The target was ribosomal-protein-serine acetyltransferase from Bacillota, possibly a single domain of it.

Target sequence: MIIETKRLSLRTFQEKDFADTFAIYKDNETCRYLLHDPWTSETAEDLFNVKISNSQLKRDQMLNLAVVFQNKIIGDLYVWYTDMRETVELGYSFNRAVSGNGFATEALQKLIHVLFEELDIHRIQVNIDSRNQASKKLCERLGMRIEGNFIEDYWNKGEWTMCKVYVGSRKI

Starting nanobody, numbered sequentially along the chain: QVQLVESGGGLVQAGGSLRLSCAASGFISAMAYIYWYRQAPGKEREWVAAIITGFGYIEYADSVKGRFTISRDNAKNTVYLQMNSLKPEDTAVYYCYVRSNGGYWGQGTQVTVSA

In silico complex, binder last:
Amino acid sequence: MIIETKRLSLRTFQEKDFADTFAIYKDNETCRYLLHDPWTSETAEDLFNVKISNSQLKRDQMLNLAVVFQNKIIGDLYVWYTDMRETVELGYSFNRAVSGNGFATEALQKLIHVLFEELDIHRIQVNIDSRNQASKKLCERLGMRIEGNFIEDYWNKGEWTMCKVYVGSRKI
Amino acid sequence: QVQLVESGGGLVQAGGSLRLSCAASGFISAMAYIYWYRQAPGKEREWVAAIITGFGYIEYADSVKGRFTISRDNAKNTVYLQMNSLKPEDTAVYYCYVRSNGGYWGQGTQVTVSA
């Protein structure tokens, strides 16, 4: 799968993407609100191979799309089904060095369009840690509505966390 | 609804190995935690290992770290627990568990480690 924007290509991960992907996920701040710790040299190859295997949106696996800018991987978009028909969750991680350039908005606007118009998705959910202001602002720029504010609903990295749920729906 | 069926338990001598399987039917999100727990006679159920398959993230209880390995075969919708260097204190009923809108437990499989 390849999706094009004005500046970006969104495609499945390839073996050549390892070094750029490791640079994203070894960063403590990038992983602060993720469900996992930063990658280490001991764990990176195995964790990266999972992203390569996540090559199709299926009921039993996540889809990972590399965000490519000028032949470098600057981000990772991930999409997976919920147990409700035509409903997915969406996540993302971007290299902090490219922040402030509108890349996350550009990539996600196109991916959301493809999910609704080409993949027959009805509803897209983004679950964020309530402390994650950057993601809150991003969801707002994408035109998503808040539908949930959950107090201590999720266990993540040794603590109960608060979650906000942002939602987009396919327009009829 | 999710149904979980464990298998692979048995009697083994200390220092031996066993591989447990947890076969799942029904939907499990790529972002759900899948756990192994165990319960020794007269004790509370305790956490052993966990996996989130979408990221490949894995965690172990300190008492089993380095001896047990959790993995998942997505094609078979099955989670495994490879148990090496088994000790008598590992004797327990082992359960798999998925947290999804209330949670789902398997029936358990007995592991007995003789001295």

The complexes described here were modeled by computer, so every structure and binding outcome is a prediction rather than a measurement.

The first design made the replacement Y57W in the nanobody's CDR2, where Tyr57 rested against the target's His36. It was predicted to bind more tightly than the starting sequence and became the baseline. Trp57 kept that contact and also reached the target's Asp37 and Leu47, so its larger ring system probably covered surface that tyrosine had left open.

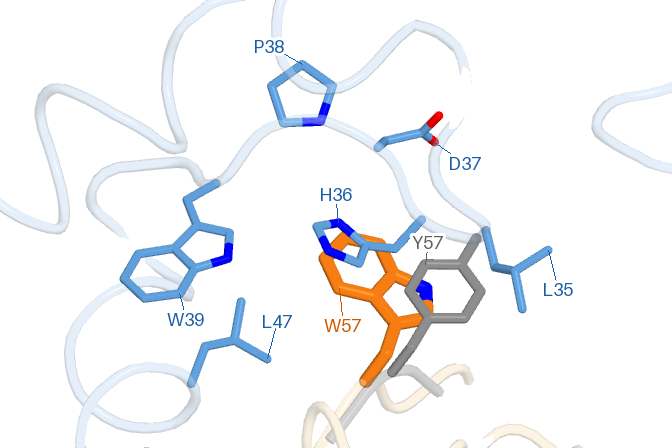
Y57W is shown near the target's Leu35 to Trp39 and Leu47, with the old side chain gray, the new one orange and target residues blue. Each close-up shows one of several predicted models, with close polar atoms joined by dashes; a bond that most other predictions lack is treated as absent in the text.

Next came G54I, at a CDR2 glycine that made a backbone hydrogen bond with the target's Asn54. The replacement was predicted to be strongly deleterious and was dropped. No reliable bound arrangement emerged. Glycine fits tight spaces and unusual backbone angles, and a branched side chain may have been incompatible with either.

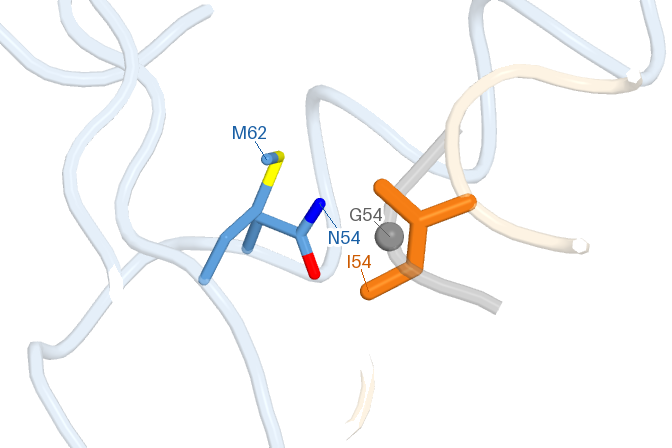
G54I is shown with the target's Asn54 and Met62.

G56W altered a nearby glycine that only grazed the target's Leu47 and Val50. This design ranked far lower than the baseline, and Gly56 was retained. The model could not place the nanobody with confidence, which suggested that the light contact did not signal a cavity waiting to be filled.

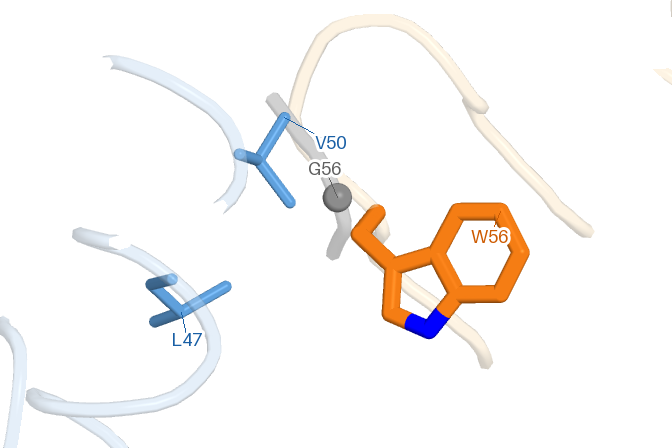
G56W is shown with the target's Leu47 and Val50.

The following design combined S29T, I52F and G54S. In the baseline, Ser29 of CDR1 brushed the target's Trp80, Ile52 lay against its Leu35, and Gly54 bonded to its Asn54. Together the replacements were predicted to diminish binding sharply, and none was kept. There was no dependable complex to inspect. Losing Gly54 was a plausible cause, given the isoleucine result, but the effects could not be separated.

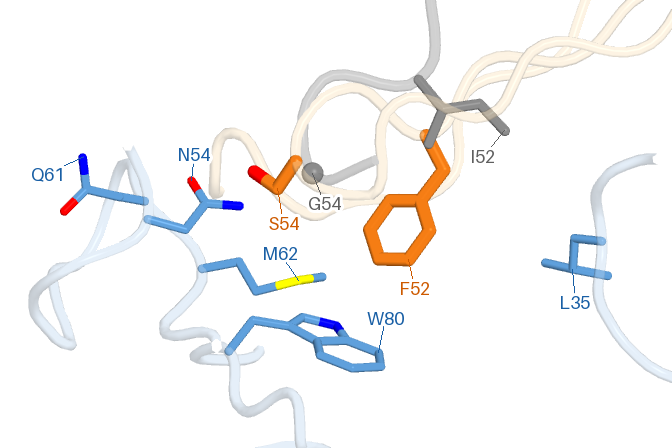
G54S and I52F are shown with the target's Leu35, Asn54, Gln61, Met62 and Trp80.

F27H, Y33F and G56T were also tried together. In CDR1, Phe27 packed against the target's Tyr81, Thr82 and Asp83, and Tyr33 skimmed its Leu35, while Gly56 sat lightly by its Leu47 and Val50. The design was predicted to bind much more weakly and was discarded. Its docking was again uncertain. A more polar ring at 27, a missing hydroxyl at 33 or crowding at 56 could each have contributed.

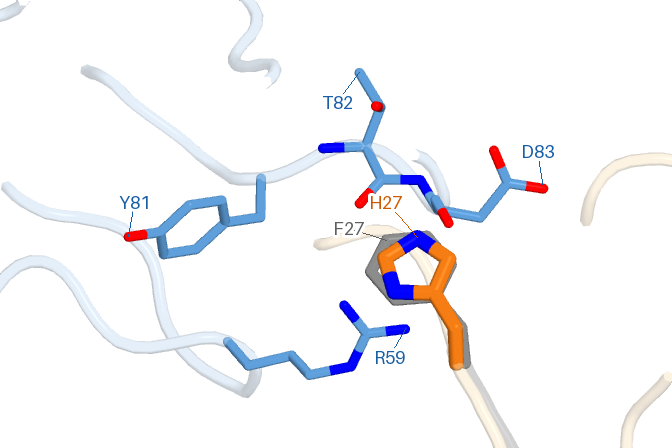
F27H is shown on the earlier design's pose, with the target's Arg59, Tyr81, Thr82 and Asp83.

F55M exchanged a CDR2 ring that lay against the target's His36, Met62 and Tyr78. It was predicted to boost binding, and the baseline now carried both Trp57 and Met55. The methionine packed only against His36. Elsewhere, the nanobody's Ser29 gained a hydrogen bond to the target's Trp80, and its Met31 lost contact with the target's Leu35. A flexible hydrophobic chain may have let the loops settle more comfortably, though the contacts alone did not explain the gain.

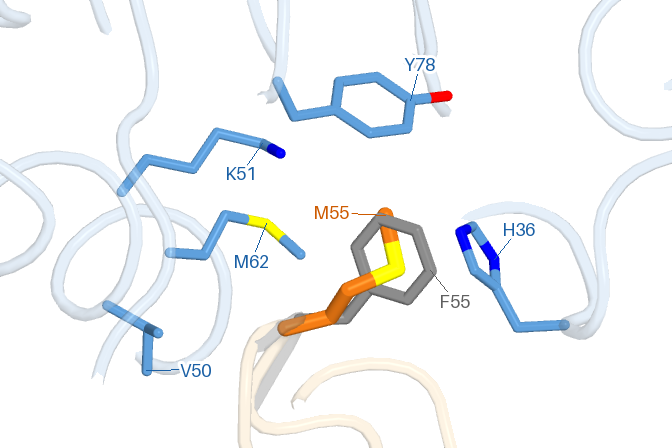
F55M is shown with the target's His36, Val50, Lys51, Met62 and Tyr78.

M31G removed a CDR1 side chain that rested on the target's Met62 and Trp80. The design ranked lower, so the baseline stood. Gly31 barely reached those residues or the target's Leu35. The nanobody's Ala30 also lost its packing on Trp80, and Met55 lost its packing on the target's His36. New contacts, including a hydrogen bond from the nanobody's Asn101 to the target's Asp83, apparently did not compensate in this sequence.

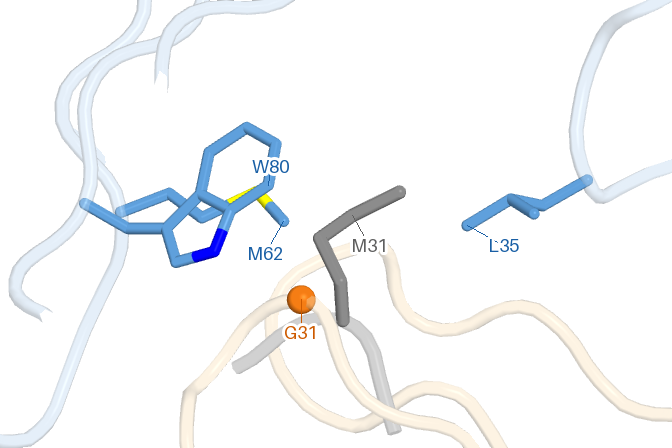
M31G is shown with the target's Leu35, Met62 and Trp80.

With F27L, an aliphatic side chain replaced the ring lying on the target's Tyr81, Thr82 and Asp83. This was predicted to be harmful and was not adopted. Leu27 touched the same residues and added the target's Arg59, so the list of contacts gave no explanation. A flat ring may simply have matched this surface better.

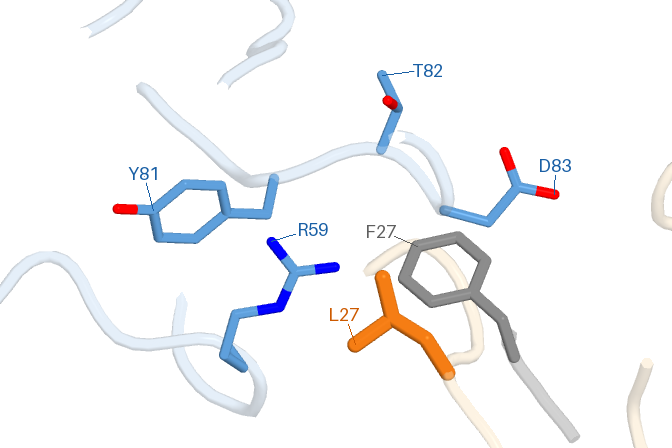
F27L is shown with the target's Arg59, Tyr81, Thr82 and Asp83.

A30Y enlarged a small CDR1 residue nestled against the target's Met62 and Trp80. Weaker binding was predicted, and Ala30 stayed. Tyr30 instead hydrogen-bonded to the backbone of the target's Arg59 and leaned on its Asp60 and Gln61. The nanobody's Tyr33 gained packing on the target's Leu35, but Phe27 lost the target's Tyr81. The bulky ring probably shifted CDR1 into a poorer fit.

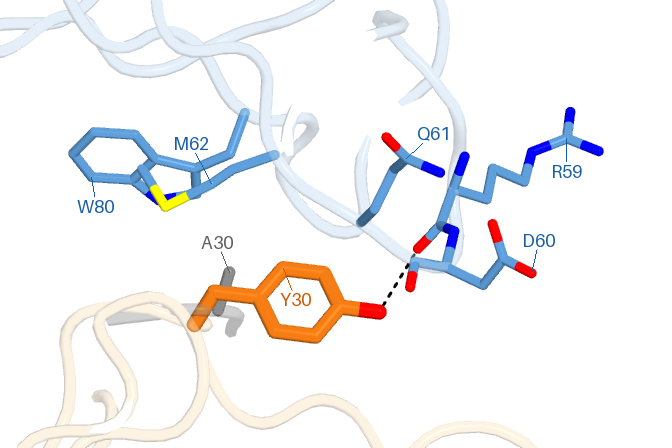
A30Y is shown with the target's Arg59 to Met62 and Trp80.

S29K put a long, positive side chain in place of the serine that hydrogen-bonded to the target's Trp80. It ranked below the baseline and was set aside. Lys29 packed on Trp80 and Thr82 and formed a salt bridge with the target's Glu89, but the hydrogen bond disappeared, as did the packing of the nanobody's Ala30 on Trp80. Exposed salt bridges often yield little, because both charges must give up some surrounding water.

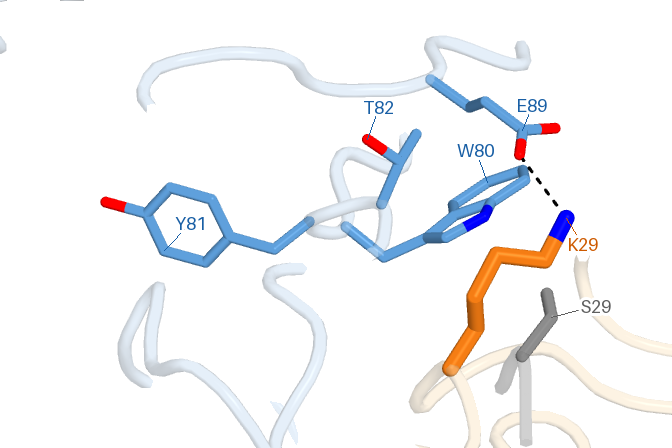
S29K is shown with the target's Trp80, Tyr81, Thr82 and Glu89.

G54E returned to the glycine whose backbone bonded to the target's Asn54. The design was predicted to bind far more weakly and was not carried forward. It yielded no trustworthy complex. Hydrophobic, small polar and acidic residues had now all fared badly here, although serine was tested only alongside other replacements. That pattern pointed to a need for glycine itself.

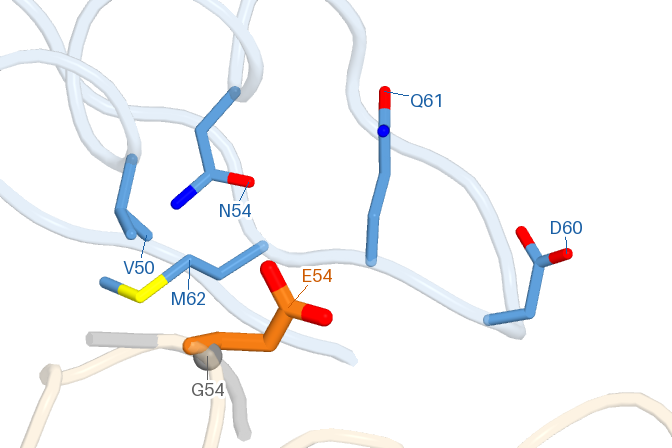
G54E is shown with the target's Val50, Asn54, Asp60, Gln61 and Met62.

S29R tried another positive residue in place of the serine bonded to the target's Trp80. It was predicted to be very harmful, leaving the baseline unchanged. Arg29 paired with the target's Glu89 and touched its Thr82, but no longer held Trp80. The nanobody's Phe27 and Ala30 lost their packing on the target's Tyr81 and Trp80, respectively, and its Glu59 came close to the target's like-charged Asp37. As with lysine, reaching Glu89 seemed to disturb the neighboring fit.

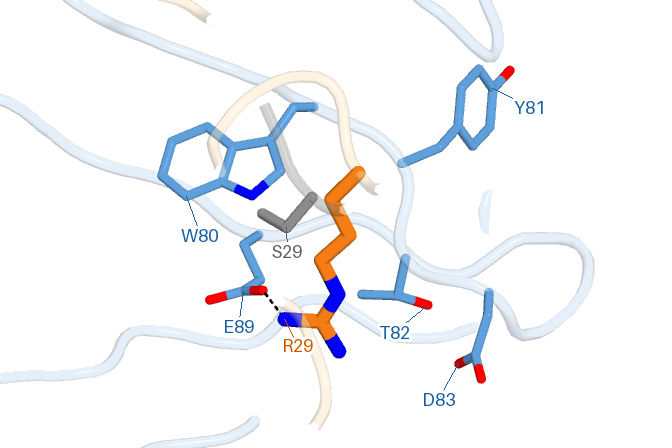
S29R is shown with the target's Trp80 to Asp83 and Glu89.

Another design joined Y33K with R99K and G103H, the latter pair in CDR3. Tyr33 and Arg99 hydrogen-bonded to the target's backbone at Leu35 and Trp155, respectively, while Gly103 had no stable contact. The combination was predicted to be neutral and did not displace the baseline. Lys33 only brushed Leu35, Lys99 only brushed the target's Asp153, and His103 found no lasting partner. The nanobody's Met31 regained its packing on Leu35, which may have offset the lost bonds.

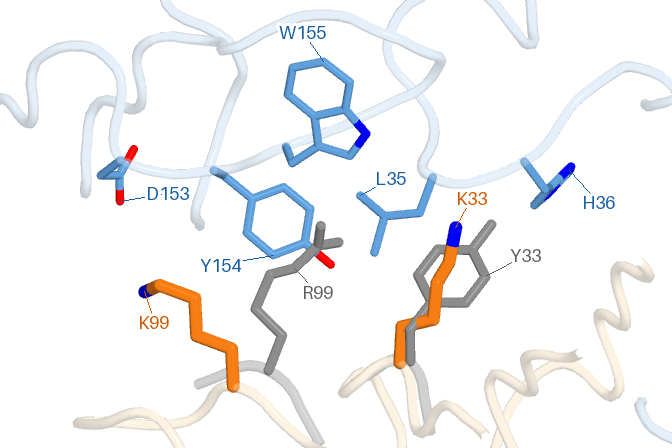
R99K and Y33K are shown with the target's Leu35, His36, Asp153, Tyr154 and Trp155.

M31P introduced proline where methionine lay on the target's Met62 and Trp80. The design ranked far lower and was dropped. No convincing bound structure was obtained. Proline restricts the backbone and lacks an amide hydrogen, so it may have distorted CDR1 as well as removing the methionine's packing.

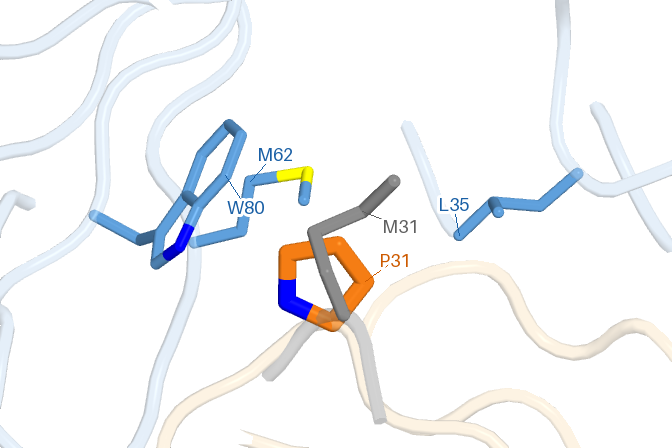
M31P is shown with the target's Leu35, Met62 and Trp80.

M31G, Y33K and G103H were then combined. In the baseline, Met31 packed on the target's Met62 and Trp80, Tyr33 bonded to the backbone of its Leu35, and Gly103 had no steady partner. This design was predicted to bind more tightly and became the new baseline. Gly31 made only glancing contact, but Lys33 both bonded to the Leu35 backbone and packed against that residue, and His103 bonded to the backbone of the target's Asp153. The nanobody's Tyr35 gained a hydrogen bond to the target's Tyr154. Its Ser29 and Ala30 let go of Trp80, and Ala30 moved from the target's Met62 to Gln61.

M31G had ranked lower alone, and the other two replacements had brought no gain alongside R99K, so the benefit appeared to depend on the combination. Removing the methionine may have allowed a shift that favored the new bonds, with the retained Arg99 perhaps helping.

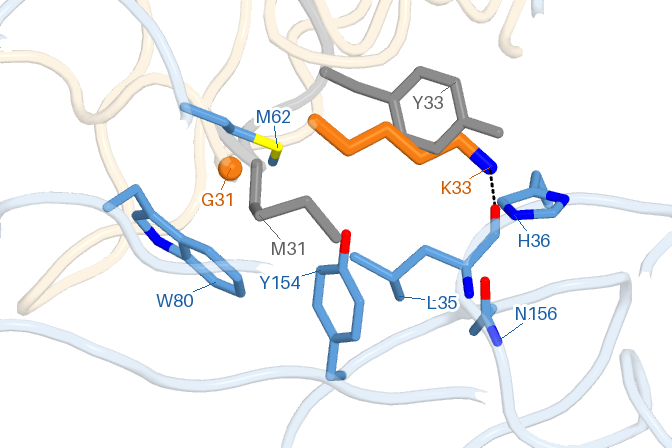
M31G and Y33K are shown with the target's Leu35, His36, Met62, Trp80, Tyr154 and Asn156.

G56M placed a flexible side chain at the glycine that skimmed the target's Leu47 and Val50. It was predicted to diminish binding greatly and was not kept. As with tryptophan and the threonine-containing design, the binding arrangement was uncertain, suggesting that this position lacked room or needed glycine's backbone freedom.

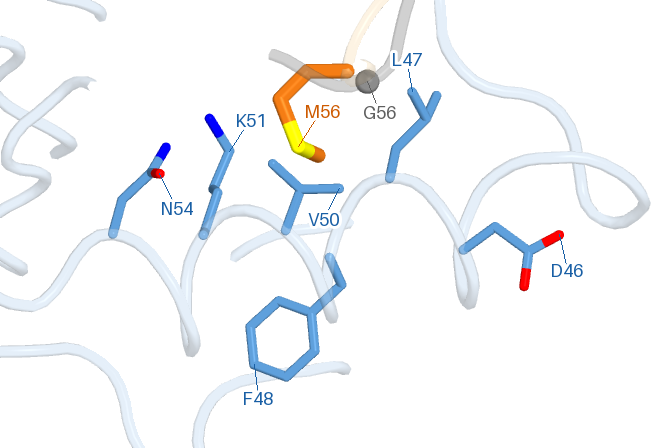
G56M is shown on the earlier design's pose, with the target's Asp46, Leu47, Phe48, Val50, Lys51 and Asn54.

The best design overall carried M31G, Y33K, F55M, Y57W and G103H. It ranked far higher than the starting nanobody, and its interface was modeled with moderate confidence.

Final sequence: QVQLVESGGGLVQAGGSLRLSCAASGFISAGAKIYWYRQAPGKEREWVAAIITGMGWIEYADSVKGRFTISRDNAKNTVYLQMNSLKPEDTAVYYCYVRSNGHYWGQGTQVTVSA

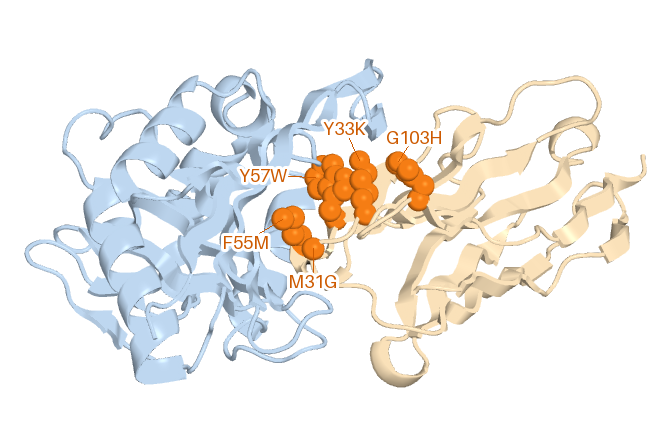
The final complex is shown with the target pale blue, the nanobody pale orange and the side chains that differ from the start as orange spheres.

Against this target, the predictions favored a CDR2 with glycines at 54 and 56, the former bonding through its backbone to the target's Asn54. Around them they favored hydrophobic side chains: a broad Trp57 on the target's His36, Asp37 and Leu47, and a flexible Met55, which ended up on its Met62 and Tyr78. Ile52, never varied alone, remained against its Leu35.

In CDR1, they favored aromatic Phe27 on the target's Arg59 and Tyr81 to Asp83, with small residues at 29 and 30. Gly31, Lys33 and His103 were favored as a set, with the latter two donating or sharing hydrogen bonds with the target's backbone at Leu35 and Asp153. In that setting, the nanobody's Arg99 formed a salt bridge with Asp153, and both it and Tyr35 engaged the target's Tyr154. The nanobody's Glu59 remained near the target's Asp37, a possible repulsion that was never tested.

The predictions argued against side chains at 54 or 56, leucine at 27, long positive residues at 29, a bulky ring at 30, and proline or an unaccompanied glycine at 31.